The target is a eukaryotic ribosomal protein eL8/eL30/eS12/Gadd45 domain-containing protein.

Target sequence: MVSARKPKKVHESINNRLALVMKSGKYTLGYQTVLKSLRGGKAKLVIISNNCPPLRKSEIEYYAMLSKTGVHHYSGNNVDLGTACGKYFRVCCLSITDPGDSDIIRSMPSE

Starting nanobody, numbered sequentially along the chain: QVQLVESGGGLVQAGGSLRLSCAASGRTFSVNSMGWYRQAPGKQRELVAAISSDGGTIYGDFVKGRFTISRGNAKNTVYLQMNSLSVEDTAVYYCAAGPQYTNLPLLRFEEAYYYWGQGTQVTVSS

Predicted structure:
């Protein structure tokens, strides 16, 4: 399929980097633990699904601003993000606290 | 590492117009909220206009409809159209950029912007 050359390649590039974080790094999944990681100064990057509830999204952005943490809005919904993390459940947001072998922090690809 | 380059500044007569441009380079895909600040000699830096990653805009109170911020086709470029300029608008104008915020009130905080340009001088003569 021709569409795999453009949006799917970009999407898979961030997904590949996420998979490596899940394998070799440290992270937390879900709203409450993401907020905890931001308030504790542990978060290096936060990724938010495209269907995260607006109030939750706003609060995450606020705490990220205070801690100078990067914020990335994932192009897929919480099902897509959960799958990218290798999980059987929806993930509305996640925090990367240690990228491990992934260069996702240094080299955030476009979605 | 993101770098911001402003252009379009210069000398203009009161009542005139200028269009400022700011281009972001480097790892710009993780930096999508952008704005303009200005600083006149002896004064504090103040918000002129900002645009969020999803296109929402805010303006400083002094703008009063005279300025318009917009985003270019490339998304890593923003413009500031300045109309009806007065001598009080004389300042160095700085481009600033931060992460992918969609929460518009956050754009009023300087803490929202992680990268700043070198500034471009705008001088309005009477």
């Amino acid at each position: 399929m021709v569409s795999a050359r453009k949006p799917k390649k970009v999407h898979e590039s961030i997904n590949n980097r996420l998979a490596l974080v899940m394998k070799s790094g440290k992270y937390t999944l879900g709203y409450q633990t993401v907020l905890k990681s931001l308030r504790g100064g542990k978060a290096k990057l936060v990724i938010i699904s495209n269907n995260c509830p607006p109030l939750r999204k706003s609060e995450i952005e606020y705490y990220a601003m205070l801690s100078k943490t990067g914020v990335h809005h994932y192009s897929g919904n919480n099902v897509d993000l959960g799958t990218a993390c290798g999980k059987y459940f929806r993930v509305c947001c996640l925090s990367i606290t240690d990228p491990g072998d992934s260069d996702i922090i240094r080299s955030m690809p476009s979605e | 590492q993101v770098q911001l380059v402003e252009s379009g500044g210069g000398l203009v007569q009161a009542g005139g117009s200028l269009r400022l441009s700011c281009a972001a380079s480097g790892r710009t895909f993780s930096v999508n909220s952008m704005g303009w600040y200005r600083q006149a000699p002896g004064k504090q830096r103040e918000l002129v206009a900002a645009i969020s990653s999803d296109g929402g805009t805010i303006y400083g109170d002094f703008v009063k409809g005279r300025f318009t911020i917009s985003r270019g086709n490339a998304k890593n470029t923003v413009y500031l159209q300045m109309n009806s300029l007065s001598v009080e608008d004389t300042a160095v104008y700085y481009c600033a950029a931060g992460p992918q915020y969609t929460n518009l009130p956050l754009l009023r905080f300087e803490e929202a912007y992680y990268y700043w340009g070198q500034g471009t001088q705008v001088t309005v003569s009477s």

Every structure and outcome here is a computed prediction, not a lab measurement.

## Design 1: E111D

The change is E111D, and the binder's predicted hold on the target is looser. In the binder's CDR3 loop, E111 rests against target M65 and hydrogen-bonds through its backbone to target K68. Aspartate keeps the charge but yields no reliable pose, suggesting that glutamate's extra reach matters. The starting nanobody remains the template, the best design so far, on which the next is built.

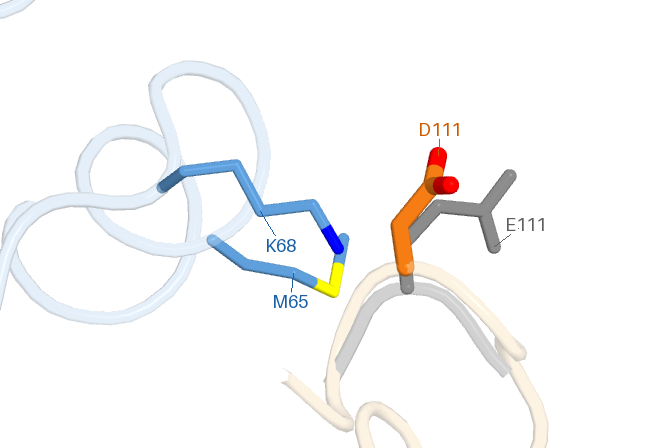
E111D beside target M65 and K68, with the old side chain gray, the new one orange and target residues blue. Dashes in these pictures mark polar contacts in a single prediction; the text follows the consensus of the predictions, so the two can differ.

## Design 2: S33T

When S33T is introduced, the modelled complex is tighter. Neither serine nor threonine makes steady target contact at this CDR1 position, but binder F29 gains packing against target L45 and H72, and binder Y114 against target M65. Threonine's branched side chain may help indirectly by shaping the loop. S33T joins the template.

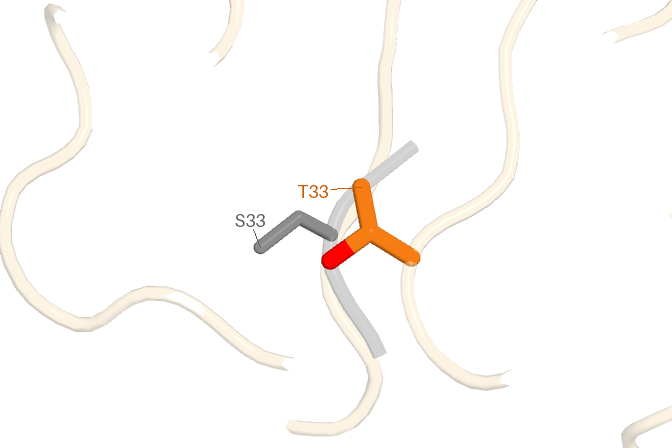
S33T, with no target residue near enough to draw.

## Design 3: Y114K

Carrying Y114K, the binder is predicted to interact far more weakly than the template. This CDR3 tyrosine lies against target M65, K68 and T69 and hydrogen-bonds to the backbone of target A64 and T69. With lysine, no convincing pose emerges. Losing the ring probably costs packing, and a positive charge near target K68 may add repulsion.

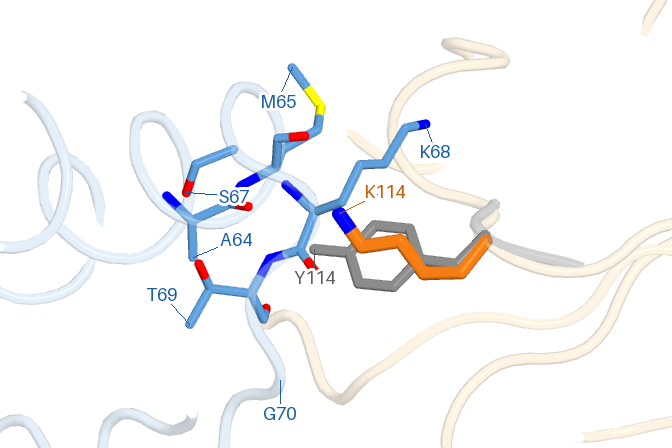
Y114K overlaid on the template's pose, near target A64, M65, K68 and T69.

## Design 4: F29V + T102Y

With F29V + T102Y in place, predicted engagement is far worse than the template's. In CDR1, F29 reaches a largely hydrophobic target patch of I14, L45, H72, M108 and P109, where valine makes no lasting contact. In CDR3, tyrosine at 102 keeps the backbone hydrogen bond to target E61 and the packing against target H73, but loses threonine's side-chain bond to E61 and its contact with target K57. Either mutation could be responsible.

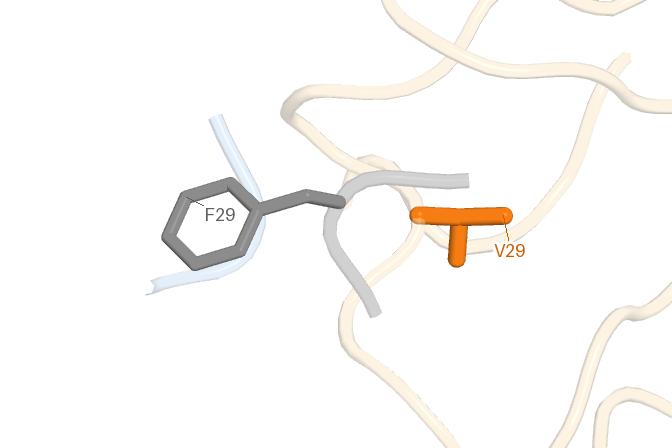
F29V with the template overlaid on the variant's pose, and no target residue within drawing range.

## Design 5: E111Y

Predicted binding after E111Y is sharply reduced. Glutamate's contacts with target M65 and K68 give way to an uncertain pose. Since both a shorter acid and a bulky ring fare worse, the site may prefer a long, flexible side chain.

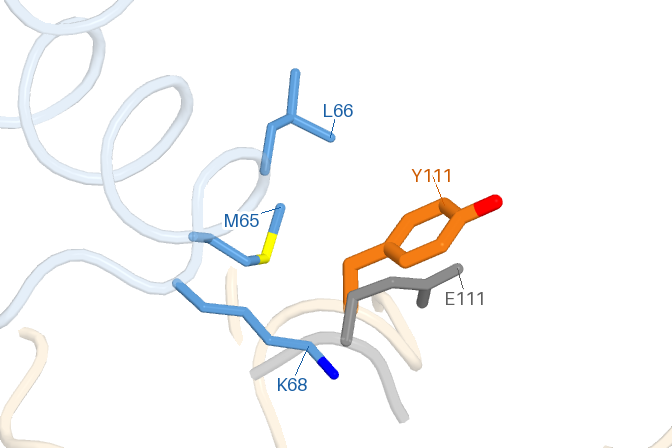
E111Y beside target M65, L66 and K68.

## Design 6: L106D + Y114F

The change is L106D + Y114F, and the computed hold is far looser. In the template's CDR3, L106 nestles against target E61, Y62 and M65, but this variant cannot be placed reliably. Aspartate would bring a negative charge beside target E61, while phenylalanine lacks the hydroxyl that binder Y114 offers the target backbone. Both are plausible costs, and this design cannot separate them.

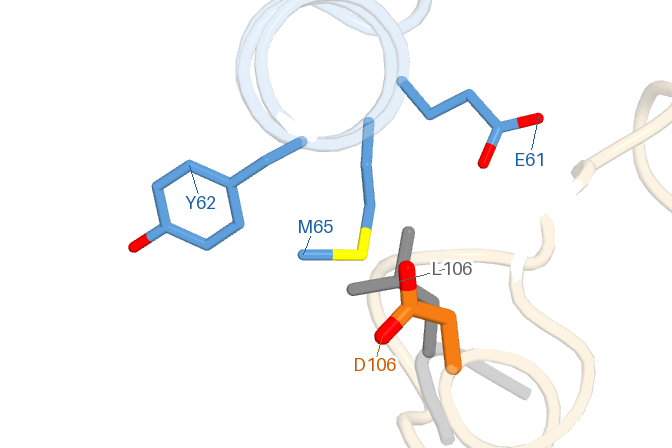
L106D overlaid on the template's pose, beside target E61, Y62 and M65.

## Design 7: F29S

When F29S is introduced, the predicted complex is much weaker. Small, polar serine loses phenylalanine's hydrophobic contacts, and the pose shifts. Binder F109 picks up target Y62, but binder Q100 loses its packing and backbone hydrogen bond with target H73, and binder Y101 comes off target E61. The CDR1 ring therefore seems to help position CDR3 too.

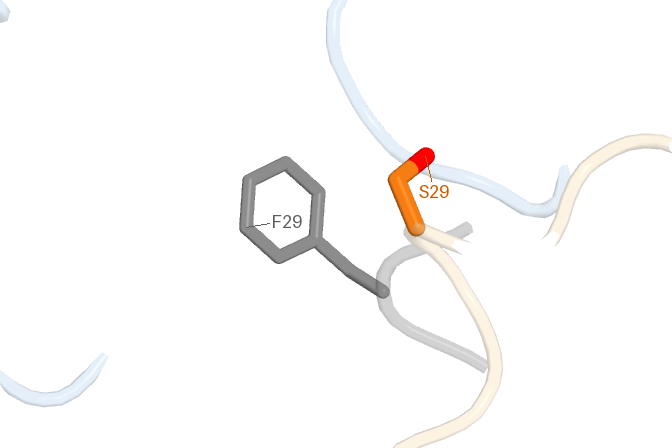
F29S with the template overlaid on the variant's pose, and no target residue close enough to show.

## Design 8: S30P

Carrying S30P, the binder forms a far weaker modelled interaction than the template. Serine only grazes target T69 and G70, and proline has no steady contact. Although binder Q100 gains a hydrogen bond to the backbone of target H73, binder F29 loses target M108 and P109. Proline's rigid backbone may bend CDR1 unfavorably.

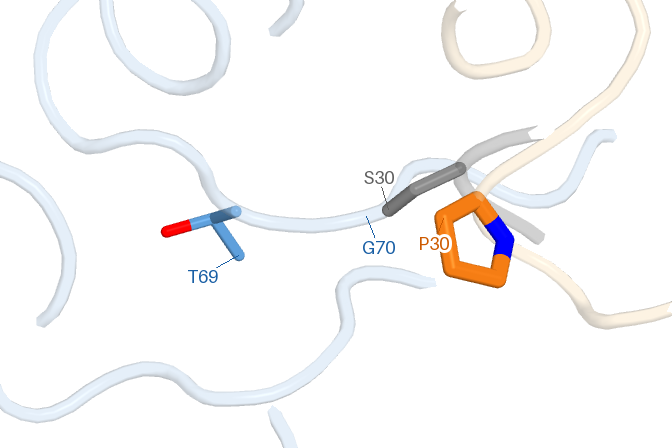
S30P near target T69 and G70.

## Design 9: F29I + E111W

With F29I + E111W in place, the target is expected to be engaged far less well. No dependable pose remains. Isoleucine is hydrophobic but may not cover the target's L45 and M108 patch as phenylalanine does, and tryptophan may crowd glutamate's place by target M65 and K68. Neither mutation can be blamed alone.

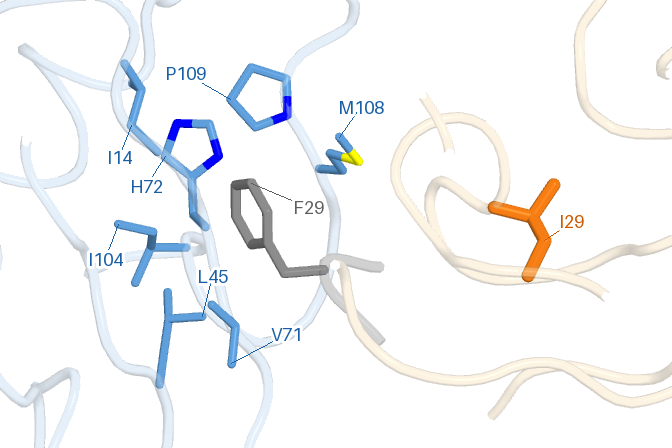
F29I overlaid on the template's pose, near target I14, L45, H72, M108 and P109.

## Design 10: F109I

Computed binding after F109I is greatly reduced. This CDR3 phenylalanine leans on target M65, whereas isoleucine finds no steady partner. Target H73 also loses its hydrogen bond with the backbone of binder Q100 and its packing with binder T102. Aromatic rings pair well with methionine, and isoleucine probably lacks the reach.

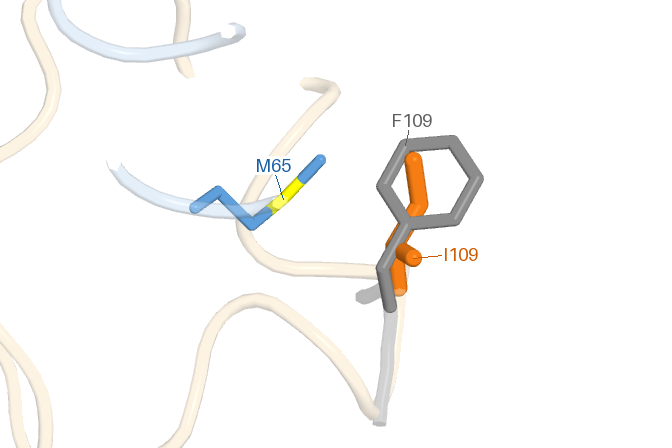
F109I beside target M65.

## Design 11: Y101F

The change is Y101F, and the predicted hold is tighter. Without its hydroxyl, the CDR3 ring still sits against target E61 and M65. Binder R27 gains contact with target R106, and binder P99 with target G70. Binder Q100 trades packing against target H73 for a hydrogen bond to target H72, while binder Y114 loses target M65. A less polar ring may let the loop settle better. Y101F joins S33T in the template.

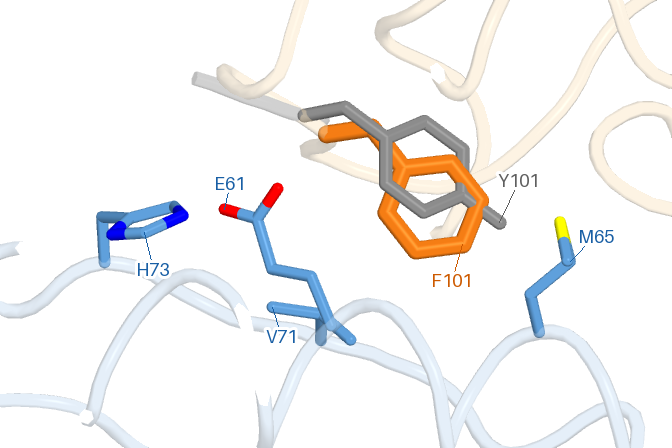
Y101F among target E61, M65, V71 and H73.

## Design 12: A112L

When A112L is introduced, the modelled complex is far weaker. This CDR3 alanine directly touches target M65, and leucine leaves the binder's placement uncertain. There is probably room for little more than a methyl group.

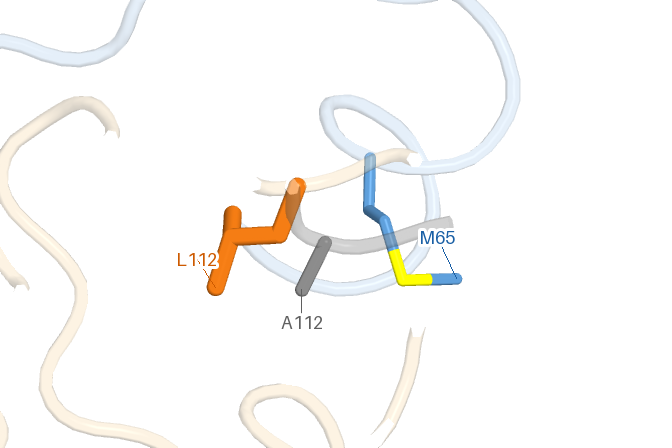
A112L beside target M65.

## Design 13: F101V

Carrying F101V, the binder has a much weaker predicted interaction than the template. The ring that meets target E61 and M65 is gone, and no reliable pose is found. Tyrosine and phenylalanine both fit here, so a broad, flat surface seems to matter beyond hydrophobicity alone.

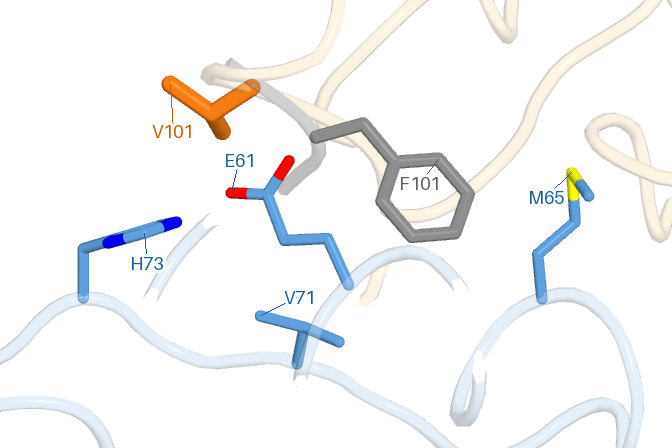
F101V overlaid on the template's pose, among target E61, M65, V71 and H73.

## Design 14: F101R + N103H

With F101R + N103H in place, computed engagement is far worse. In the template, F101 contacts target E61 and M65, and the backbone of binder N103 hydrogen-bonds to that same E61. The variant docks differently, with arginine just brushing target T83 and histidine lying against target T83 and Y88. Arginine could in principle pair with target E61, but no such salt bridge appears. The mutations' separate effects are unknown.

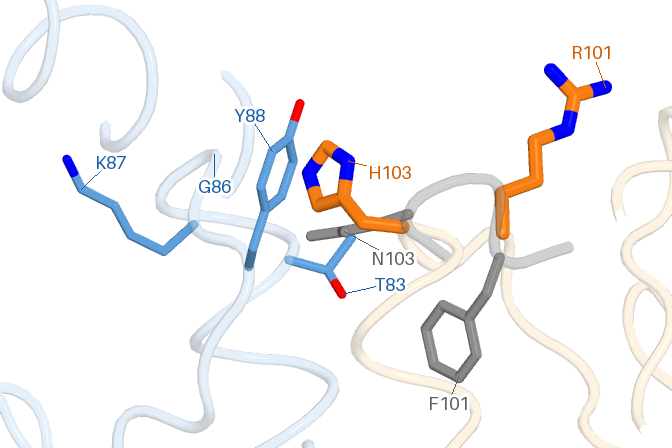
F101R + N103H with the template overlaid on the variant's pose, near target T83, G86, K87 and Y88.

## Design 15: T28I + N32G

Predicted binding after T28I + N32G is improved. Neither CDR1 position touches the target steadily before or after, so contacts do not explain the gain. Glycine's flexibility or isoleucine's hydrophobic bulk might favor a useful loop shape. Both mutations enter the template.

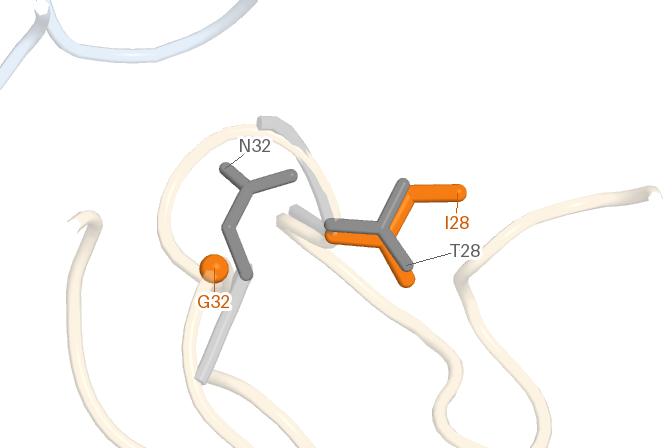
T28I + N32G, with no target residue near enough to draw.

## Design 16: F101Y + L106Y

The change is F101Y + L106Y, and the expected hold is much looser. Both template residues press against target E61 and M65, with L106 also reaching target Y62, but the variant has no trustworthy pose. Earlier templates accommodate tyrosine at 101, so crowding at 106 is a reasonable suspicion, though that mutation is not tested alone.

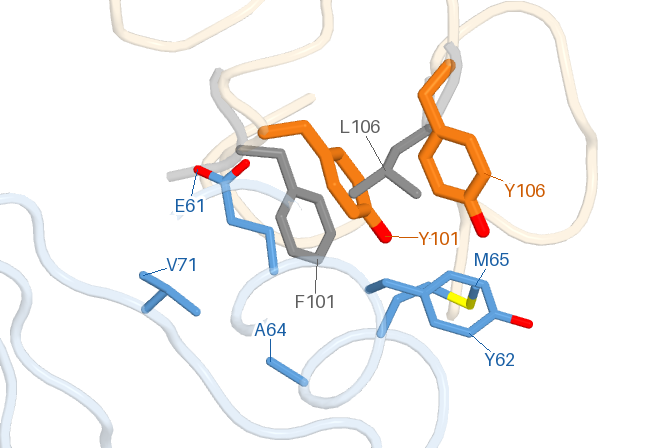
F101Y + L106Y beside target E61, Y62, A64, M65 and V71.

## Design 17: F101V

When F101V is introduced into the updated template, the predicted complex is again far weaker. Phenylalanine's packing against target E61 and M65 gives way to an unresolved pose. The added CDR1 mutations apparently cannot make up for the missing ring.

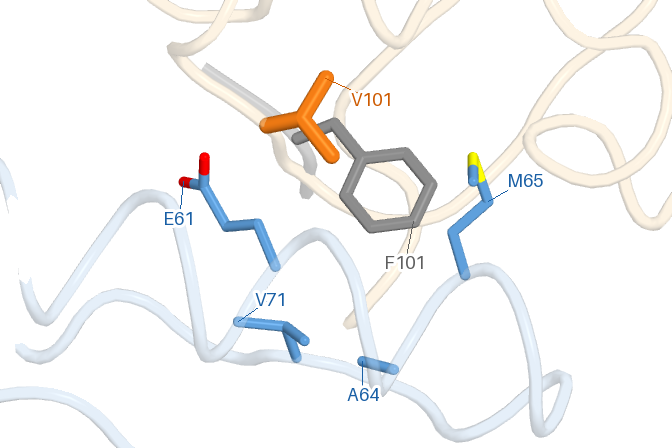
F101V beside target E61, A64, M65 and V71.

## The final design

The best design carries T28I + N32G + S33T + Y101F. It is predicted to bind far better than the starting nanobody, with a confidently modelled interface.

Final sequence: QVQLVESGGGLVQAGGSLRLSCAASGRIFSVGTMGWYRQAPGKQRELVAAISSDGGTIYGDFVKGRFTISRGNAKNTVYLQMNSLSVEDTAVYYCAAGPQFTNLPLLRFEEAYYYWGQGTQVTVSS

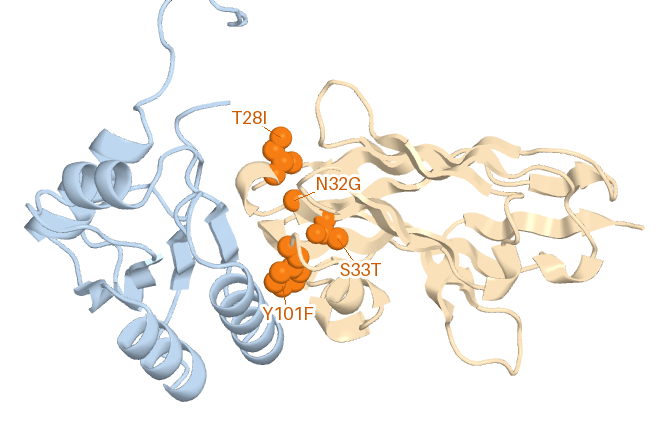
The final complex, with the target pale blue, the binder pale orange and side chains that differ from the start as orange spheres.

## What this target wants

The predictions favor a CDR3 that fits closely around M65 on the target's helix. On the binder, that means phenylalanines at 101 and 109, leucine at 106, a long glutamate at 111 and a small alanine at 112. Hydrogen bonds surround this core: binder T102 and N103 engage target E61, binder Q100 engages target H72 and H73, and binder Y114 reaches the backbone of target A64 and T69.

In CDR1, the predictions favor phenylalanine at 29, which rests against target M108 in the final model. They disfavor shrinking the binder's interface rings, adding bulk at 111 or 112, shortening 111, and placing proline at 30 or lysine at 114. Charge or bulk at 106 also looks risky, though that evidence comes from paired mutations. The predicted gains come from keeping the contacting side chains nearly intact and adjusting CDR1 positions that have no steady target contact.